Mutations in a Minibinder Against a Bacterial Recombinase

The target is a bacterial recombinase, or one domain of it.

Target sequence: MTALNIVIIPAAERELAESYSWYEEQEIGLGEDYLRCVDACIQAIQKNPELYQVVYLSYRRAVVRRFPYVIFYECADNSIIIYAVFHCAQDPNKWRKRLPSS

Starting binder sequence: MTKKQIIEKVEEYNTEVGKLIIEAIEKGKAYLLKEKYGPPWLLAKVKDEWHIYGISVENGEIKVYESPIGVSKEDAENYKEDYPDQFENQ

The two are predicted to dock like this:
């Protein structure tokens, strides 16, 4: 059985790296825990790409457990495209600018 | 951060969403959740649905973002288990 491809765009990779580094600066190992929870969320999306409802255009929003982050993604053919990873406390306008309208 | 502080700030917005957030807080259907090293956020049951509302401090002033992030009942229960309610006594 073939798993869906995960594509994380560079901007989302930078967001993950920045959050990882910030948590590691707070407590060694906490950034690793953060990435583990993000990975678990992505794996759930892989198993059921339509698990989370569409929230804007074709974009869906998944909720990361333990860490208050959301993942914005889109389902395409055999791929799941991760566009943004945002902290729940951030200004909503920041993530809207990261989701292309066309 | 206390329920009173949040209610007072949200009342200043004078919005229908704000009134619903205040109602949820007053009825014990809202939770101030905080990770150890991050800013707090609000989980509230509004119109029988669970929502997340962001909170920030800008220029020393509390700001509550009234654009909700809708979450399932299951996700809401998981967040309540992951983060004990952090509302301070008034």
């Amino acid at each position: 059985m073939t798993a869906l491809n995960i594509v994380i765009i560079p901007a989302a990779e930078r967001e993950l790296a920045e959050s990882y580094s910030w948590y590691e600066e707070q407590e060694i190992g906490l950034g690793e825990d953060y990435l583990r929870c993000v990975d678990a969320c992505i794996q759930a999306i892989q198993k059921n790409p339509e698990l989370y409802q569409v929230v804007y255009l074709s974009y869906r929003r998944a909720v990361v457990r333990r860490f208050p982050y959301v993942i914005f993604y889109e389902c395409a053919d055999n791929s799941i495209i991760i566009y943004a990873v945002f902290h729940c406390a951030q200004d909503p306008n920041k993530w809207r600018k990261r989701l292309p309208s066309s | 951060m206390t329920k009173k502080q949040i209610i007072e700030k949200v009342e200043e917005y004078n919005t229908e969403v704000g009134k619903l957030i205040i109602e949820a807080i007053e009825k014990g259907k809202a939770y101030l959740l905080k990770e150890k090293y991050g800013p707090p956020w609000l989980l509230a049951k509004v119109k029988d649905e669970w929502h997340i509302y962001g909170i920030s401090v800008e220029n020393g002033e509390i700001k509550v973002y009234e654009s909700p992030i809708g979450v399932s009942k299951e996700d809401a229960e998981n967040y309540k288990e992951d983060y004990p309610d952090q509302f301070e006594n008034q």

Every structure and binding effect described here is computed, and none has been measured.

1. The first trial puts leucine in place of Pro39, a binder loop residue that rests against the target's His87 and Ala89. With leucine in place, predicted binding falls. The variant cannot be placed reliably on the target, so its contacts are unknown. Proline restricts the backbone, and the loop may need that stiffness. The starting sequence remains the working design.

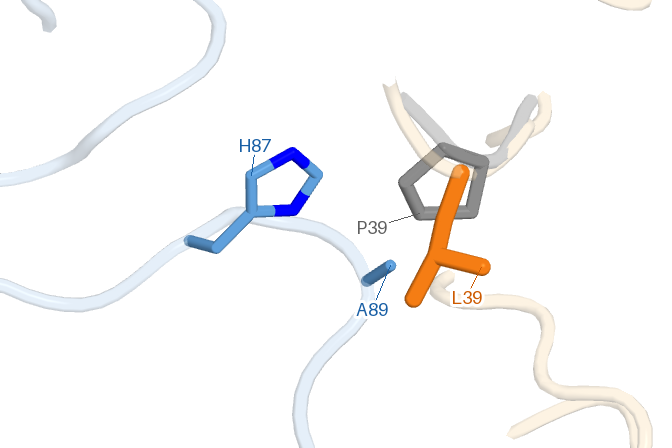
Leucine in place of binder Pro39, with the old side chain in gray, the new one in orange and target His87 and Ala89 in blue. In every panel, a dashed line is a polar contact in that particular model; the text goes by what most predictions agree on, which may be fewer bonds.

2. The binder takes serine in place of Pro39 and tryptophan in place of Gly54, a loop residue that grazes the target's Cys88 and Ala89. With these mutations, modelled binding comes out weaker than for the working design, and the bound position is uncertain. Serine may loosen the loop, or tryptophan may crowd a tight space, but their effects cannot be separated. Neither is kept.

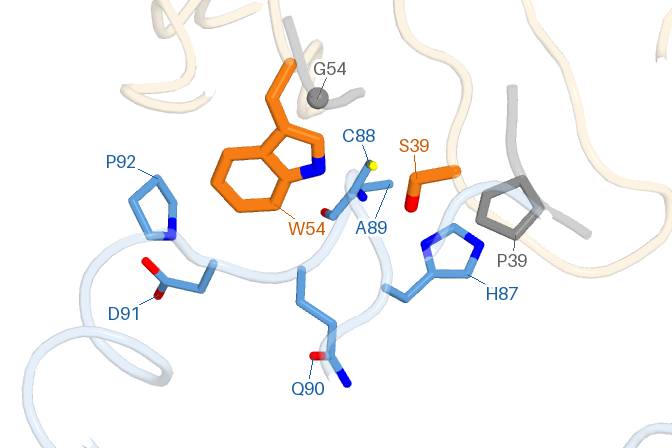
Serine in place of binder Pro39 and tryptophan in place of Gly54, with target residues His87 through Pro92.

3. Phenylalanine goes in place of the binder's Glu81, a helix residue without a lasting target contact, and lysine in place of Tyr83. That loop tyrosine lies against the target's Arg66 and hydrogen-bonds to the backbone of Arg66 and Phe67. Per the model, the pair probably lowers affinity for the target, and it is set aside. No dependable complex emerges. Losing the ring at position 83 is a plausible cause, although either mutation could contribute.

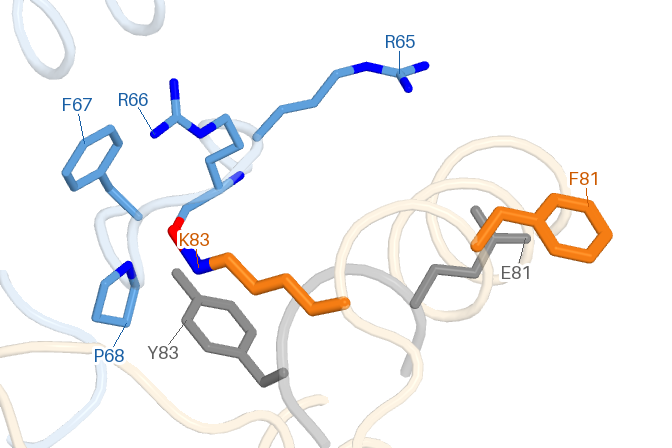
Phenylalanine in place of binder Glu81 and lysine in place of Tyr83, with target Arg65, Arg66, Phe67 and Pro68.

4. This trial puts phenylalanine in place of Trp41, which extends from the binder's second strand to the target's Pro68. With phenylalanine in place, predicted binding rises. The new ring keeps the contact with Pro68 and also meets target Cys88, suggesting that a smaller aromatic group fits this nonpolar patch better. The mutation joins the working design.

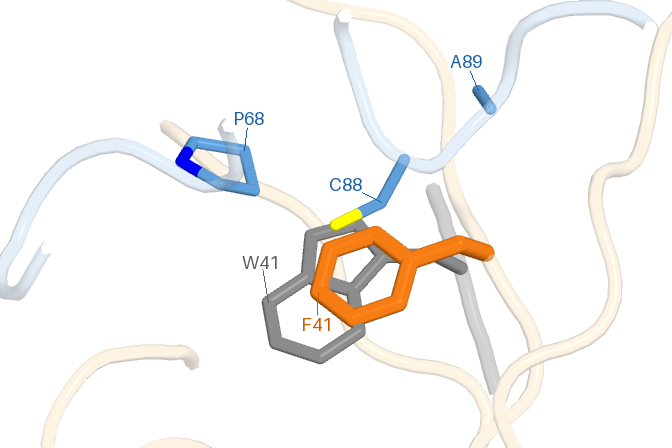
Phenylalanine in place of binder Trp41, with target Pro68, Cys88 and Ala89.

5. The binder takes phenylalanine in place of Tyr83, which now contacts the target's Arg66, Phe67 and Pro68 while retaining its hydrogen bonds to the target backbone. Per the model, this mutation probably boosts affinity greatly, and it is carried forward. The ring meets the same residues without those hydrogen bonds, and binder Asn78 gains a hydrogen bond to target Arg65. Burying the tyrosine hydroxyl may have cost more than its bonds repaid.

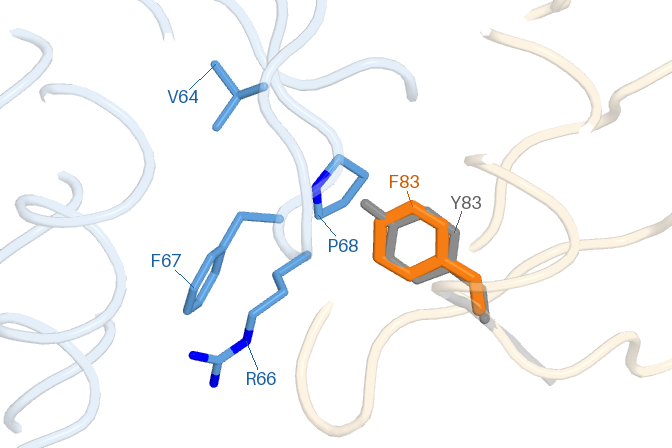
Phenylalanine in place of binder Tyr83, with target Val64, Arg66, Phe67 and Pro68.

6. Leucine goes in place of Tyr53, on the binder's third strand, which only brushes the target's Cys88. With leucine, computed binding comes out weaker than for the working design, so tyrosine stays. Leucine makes no consistent target contact. Binder Ile55 loses its backbone hydrogen bond with target Ala89, and binder Tyr65 leaves target Gln90. Tyr53 may therefore help by positioning other residues.

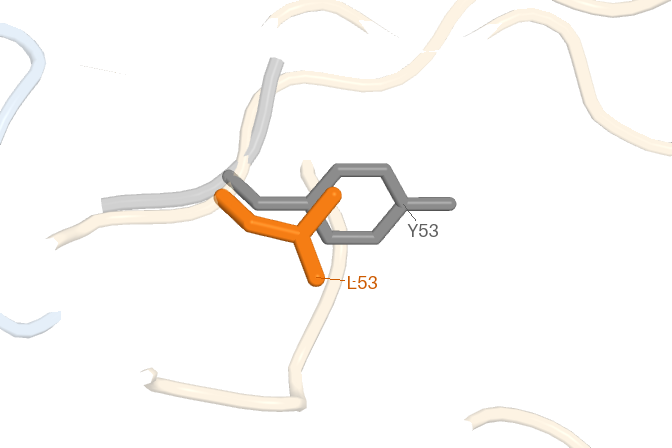
Leucine in place of binder Tyr53, with no target residue near enough to be drawn.

7. This trial puts isoleucine in place of the binder's Phe83, whose ring covers the target's Arg66, Phe67 and Pro68. With isoleucine in place, predicted binding falls sharply, and the mutation is dropped. Isoleucine reaches only Pro68, and binder Lys36 and Tyr37 lose hold of target Glu27, although binder Ile69 and Val71 gain contacts. A branched side chain apparently cannot replace the broad face of a ring.

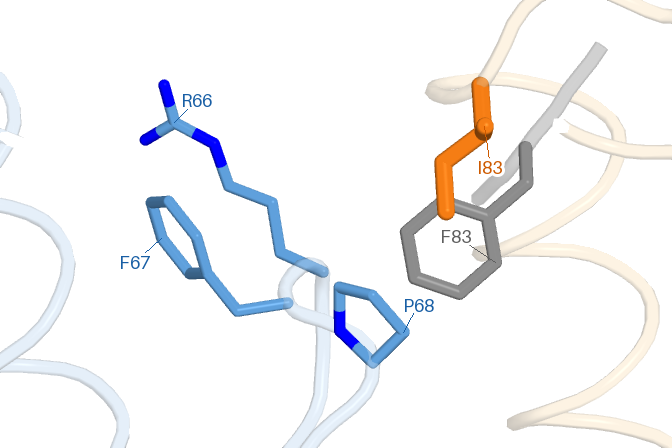
Isoleucine in place of binder Phe83, with target Arg66, Phe67 and Pro68.

8. Isoleucine in place of Phe83 is now paired with glycine in place of Pro40, a binder loop residue in marginal contact with target Ala89. With both, modelled binding comes out much weaker than for the working design, and neither is kept. Glycine still only skims Ala89, isoleucine again meets only target Pro68, and the same contacts with target Glu27 disappear. Isoleucine alone gives a large predicted loss, so glycine's share is unclear.

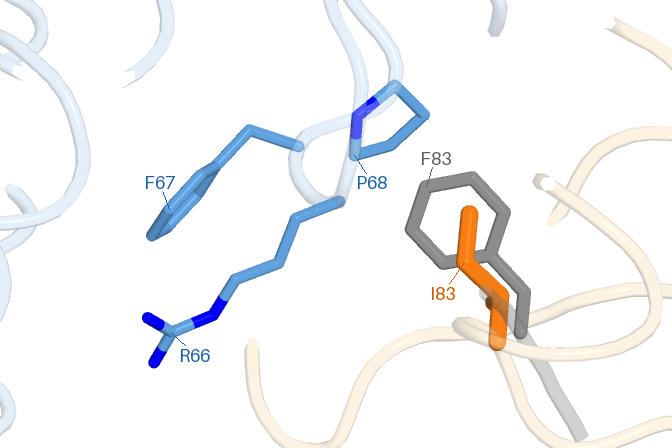
Isoleucine in place of binder Phe83 in the double mutant, with target Arg66, Phe67 and Pro68.

9. The binder takes methionine in place of Ile52, a third-strand residue that rests on the target's Cys88. Per the model, methionine probably leaves affinity about unchanged, and the working design retains isoleucine. Methionine preserves the Cys88 contact. Binder Tyr79 gains hydrogen bonds to the target backbone and contact with target Pro68, while binder Asn78 and Glu81 lose polar interactions with target Arg65. These changes may offset one another.

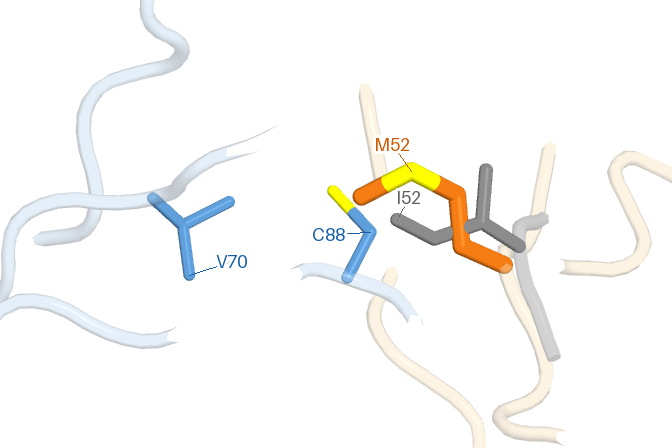
Methionine in place of binder Ile52, with target Val70 and Cys88.

10. Arginine goes in place of both Glu35 and Tyr37 in a binder loop. The glutamate hydrogen-bonds to the target's Tyr23 and His87, while the tyrosine nestles among its Trp22, Gln26, Glu27 and Leu30 and hydrogen-bonds to Glu27. With the arginines in place, predicted binding falls steeply, and both are discarded. The modelled placement is unreliable, but reversing a charge and removing a ring could each disrupt this loop's fit.

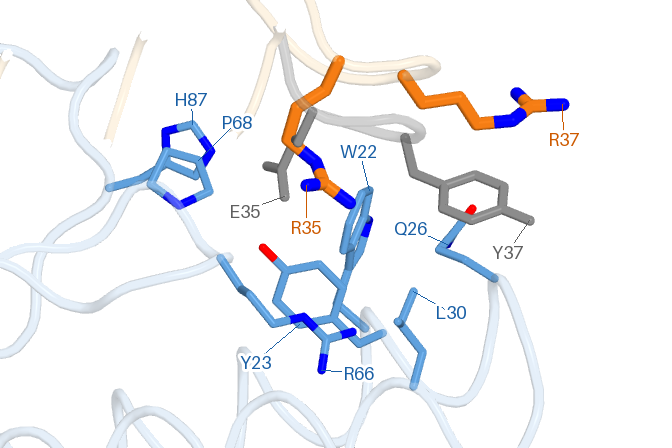
Arginine in place of binder Glu35 and Tyr37, overlaid on the earlier design's pose, with target residues including Trp22, Tyr23, Gln26, Leu30 and His87.

11. This trial puts threonine in place of the same Tyr37 and arginine in place of Tyr65, a binder loop residue lying along target Gln90, Asp91 and Pro92. With this pair, computed binding comes out far weaker than for the working design, which stays unchanged. Threonine hydrogen-bonds to target Glu27 and the Gln26 backbone, and arginine contacts target Ala89 and Gln90. The binder shifts, moving its Glu35 from target Tyr23 to Arg66. The new polar contacts seem unable to replace the lost aromatic surfaces, though neither mutation is tested alone.

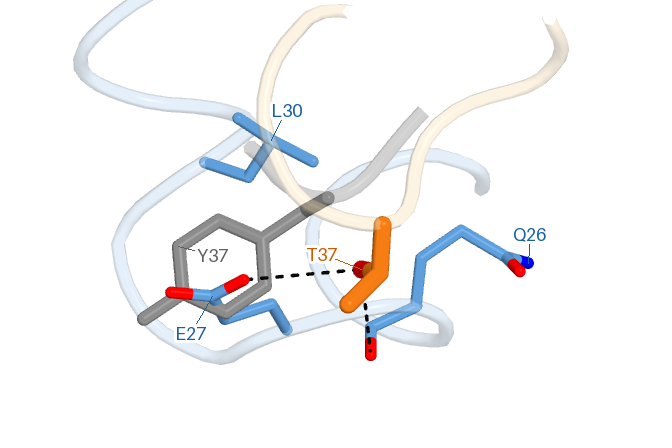
Threonine in place of binder Tyr37, with the old binder overlaid on the new pose beside target Gln26, Glu27 and Leu30.

12. The binder takes lysine in place of Ser67, a loop residue touching target Pro92, and glutamate in place of Asp75, a third-helix residue touching target Val63. Per the model, the pair probably boosts affinity for the target, and both enter the working design. The old contacts persist, Glu75 forms a salt bridge with target Arg61, and binder Ile69 reaches target Trp95. These gains may outweigh the repulsion between Lys67 and nearby target Arg96, but neither mutation can be credited separately.

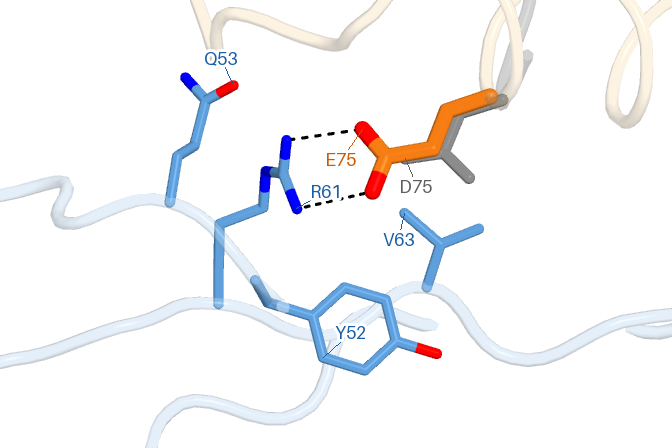
Glutamate in place of binder Asp75, with target Tyr52, Gln53, Arg61 and Val63.

13. Proline goes in place of the binder's Phe83, which lies over target Arg66, Phe67 and Pro68. With proline in place, predicted binding falls markedly, so phenylalanine stays. The model finds no trustworthy bound arrangement. Proline removes the ring and constrains the backbone, and either change could explain the result.

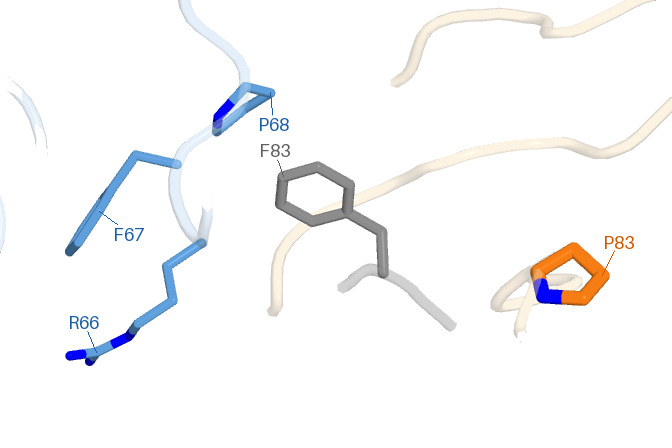
Proline in place of binder Phe83, overlaid on the earlier design's pose, with target Arg66, Phe67 and Pro68.

14. The binder's third helix takes methionine in place of Glu75, the partner of target Arg61, and glutamate in place of Asp82, which forms a salt bridge with target Arg65 and hydrogen-bonds to the Arg66 backbone. With these mutations, modelled binding comes out much weaker than for the working design, and both are dropped. Methionine lies along target Val63, Val64 and Arg65, while Glu82 pairs with Arg66 instead. Binder Lys36, Phe41 and Ile55 lose contacts as Ile69 and Val71 gain some. The original charge pairs may help seat the whole interface.

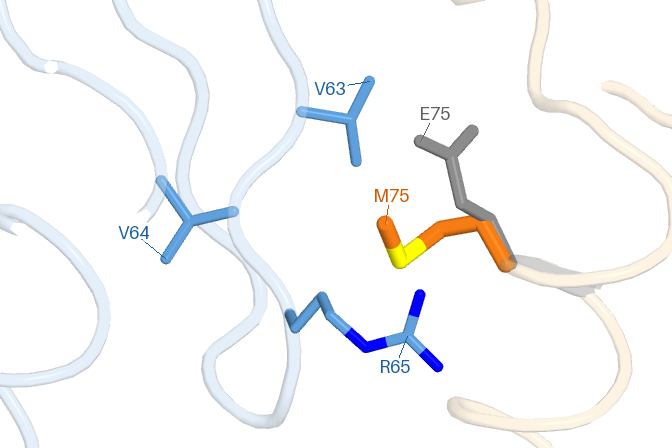
Methionine in place of binder Glu75, with the old binder overlaid on the new pose beside target Val63, Val64 and Arg65.

15. This trial puts alanine in place of Val71, a binder loop residue in slight contact with target Gln53 and Arg61. Per the model, alanine probably lowers affinity greatly, and valine is retained. The complex becomes uncertain, and valine's light contacts do not explain so large an effect. It may support the shape of its own loop.

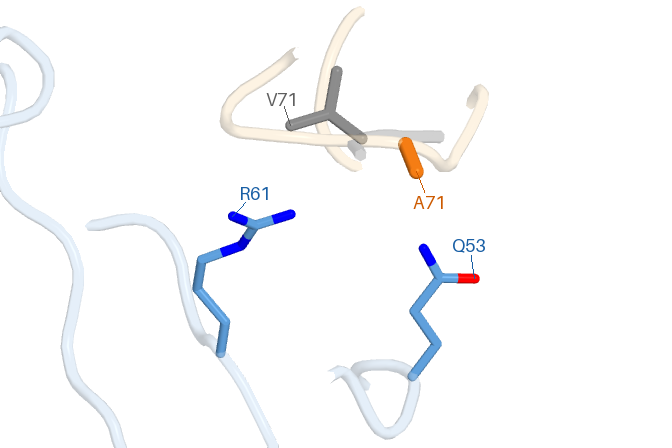
Alanine in place of binder Val71, with target Gln53 and Arg61.

16. Arginine goes in place of the binder's Ile52, which contacts target Cys88. With arginine in place, predicted binding falls sharply, so isoleucine stays. Arginine still touches Cys88 and hydrogen-bonds to its backbone, but binder Ile69 exchanges target Arg61 and Trp95 for Pro92. Since methionine is tolerated, the likely difficulty is fitting a long, charged side chain into a nonpolar site.

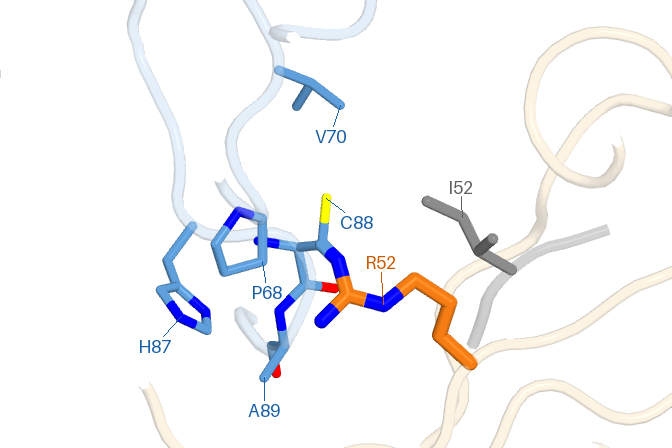
Arginine in place of binder Ile52, with target Pro68, Val70, His87, Cys88 and Ala89.

17. The binder takes lysine in place of Pro40, which just reaches target Ala89. With lysine, computed binding comes out far weaker than for the working design, and proline is kept. Lysine also only grazes Ala89, but binder Ile55 loses its backbone hydrogen bond with that residue, and binder Ile69 leaves target Trp95. Proline probably acts indirectly, by shaping the loop.

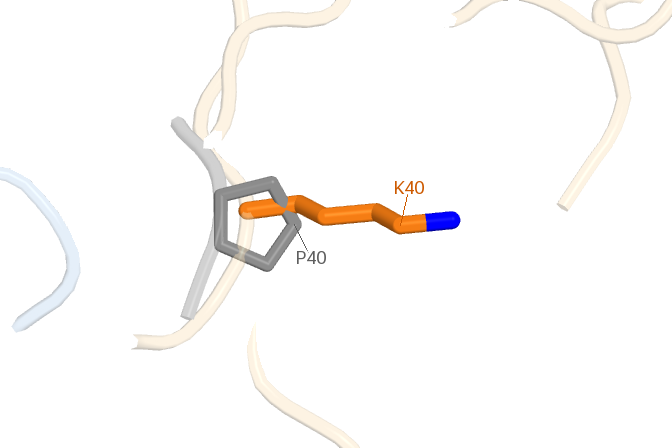
Lysine in place of binder Pro40, with no target residue near enough to be drawn.

The best design overall comes from trial 12 and is predicted to bind far more strongly than the start. It carries phenylalanine in place of both Trp41 and Tyr83, lysine in place of Ser67 and glutamate in place of Asp75.

Final binder sequence: MTKKQIIEKVEEYNTEVGKLIIEAIEKGKAYLLKEKYGPPFLLAKVKDEWHIYGISVENGEIKVYEKPIGVSKEEAENYKEDFPDQFENQ

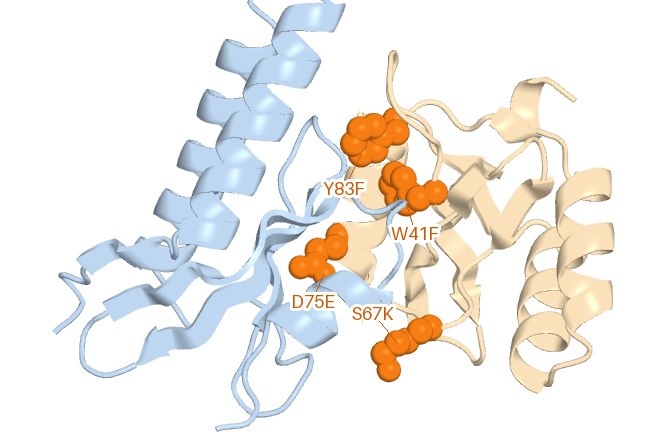
The whole final complex, with the target in pale blue, the binder in pale orange and the side chains that differ from the start as orange spheres.

The predictions favor nonpolar binder side chains around the target's Phe67, Pro68 and Cys88: phenylalanine at positions 41 and, especially, 83, with isoleucine or methionine at 52. Around these, they favor binder Glu75 and Asp82 opposite target Arg61 and Arg65, binder Glu35, Lys36 and Tyr37 by target Tyr23 and Glu27, and binder Tyr65 against target Pro92. These outer preferences rest on paired mutations and modelled contacts, so they are less certain individually.

The predictions also favor keeping binder Pro39, Pro40, Tyr53 and Val71, which may hold the binding surface in shape. They weigh against removing the ring at position 83, placing arginine at 52 or at both 35 and 37, and assuming that a residue with little target contact is free to change.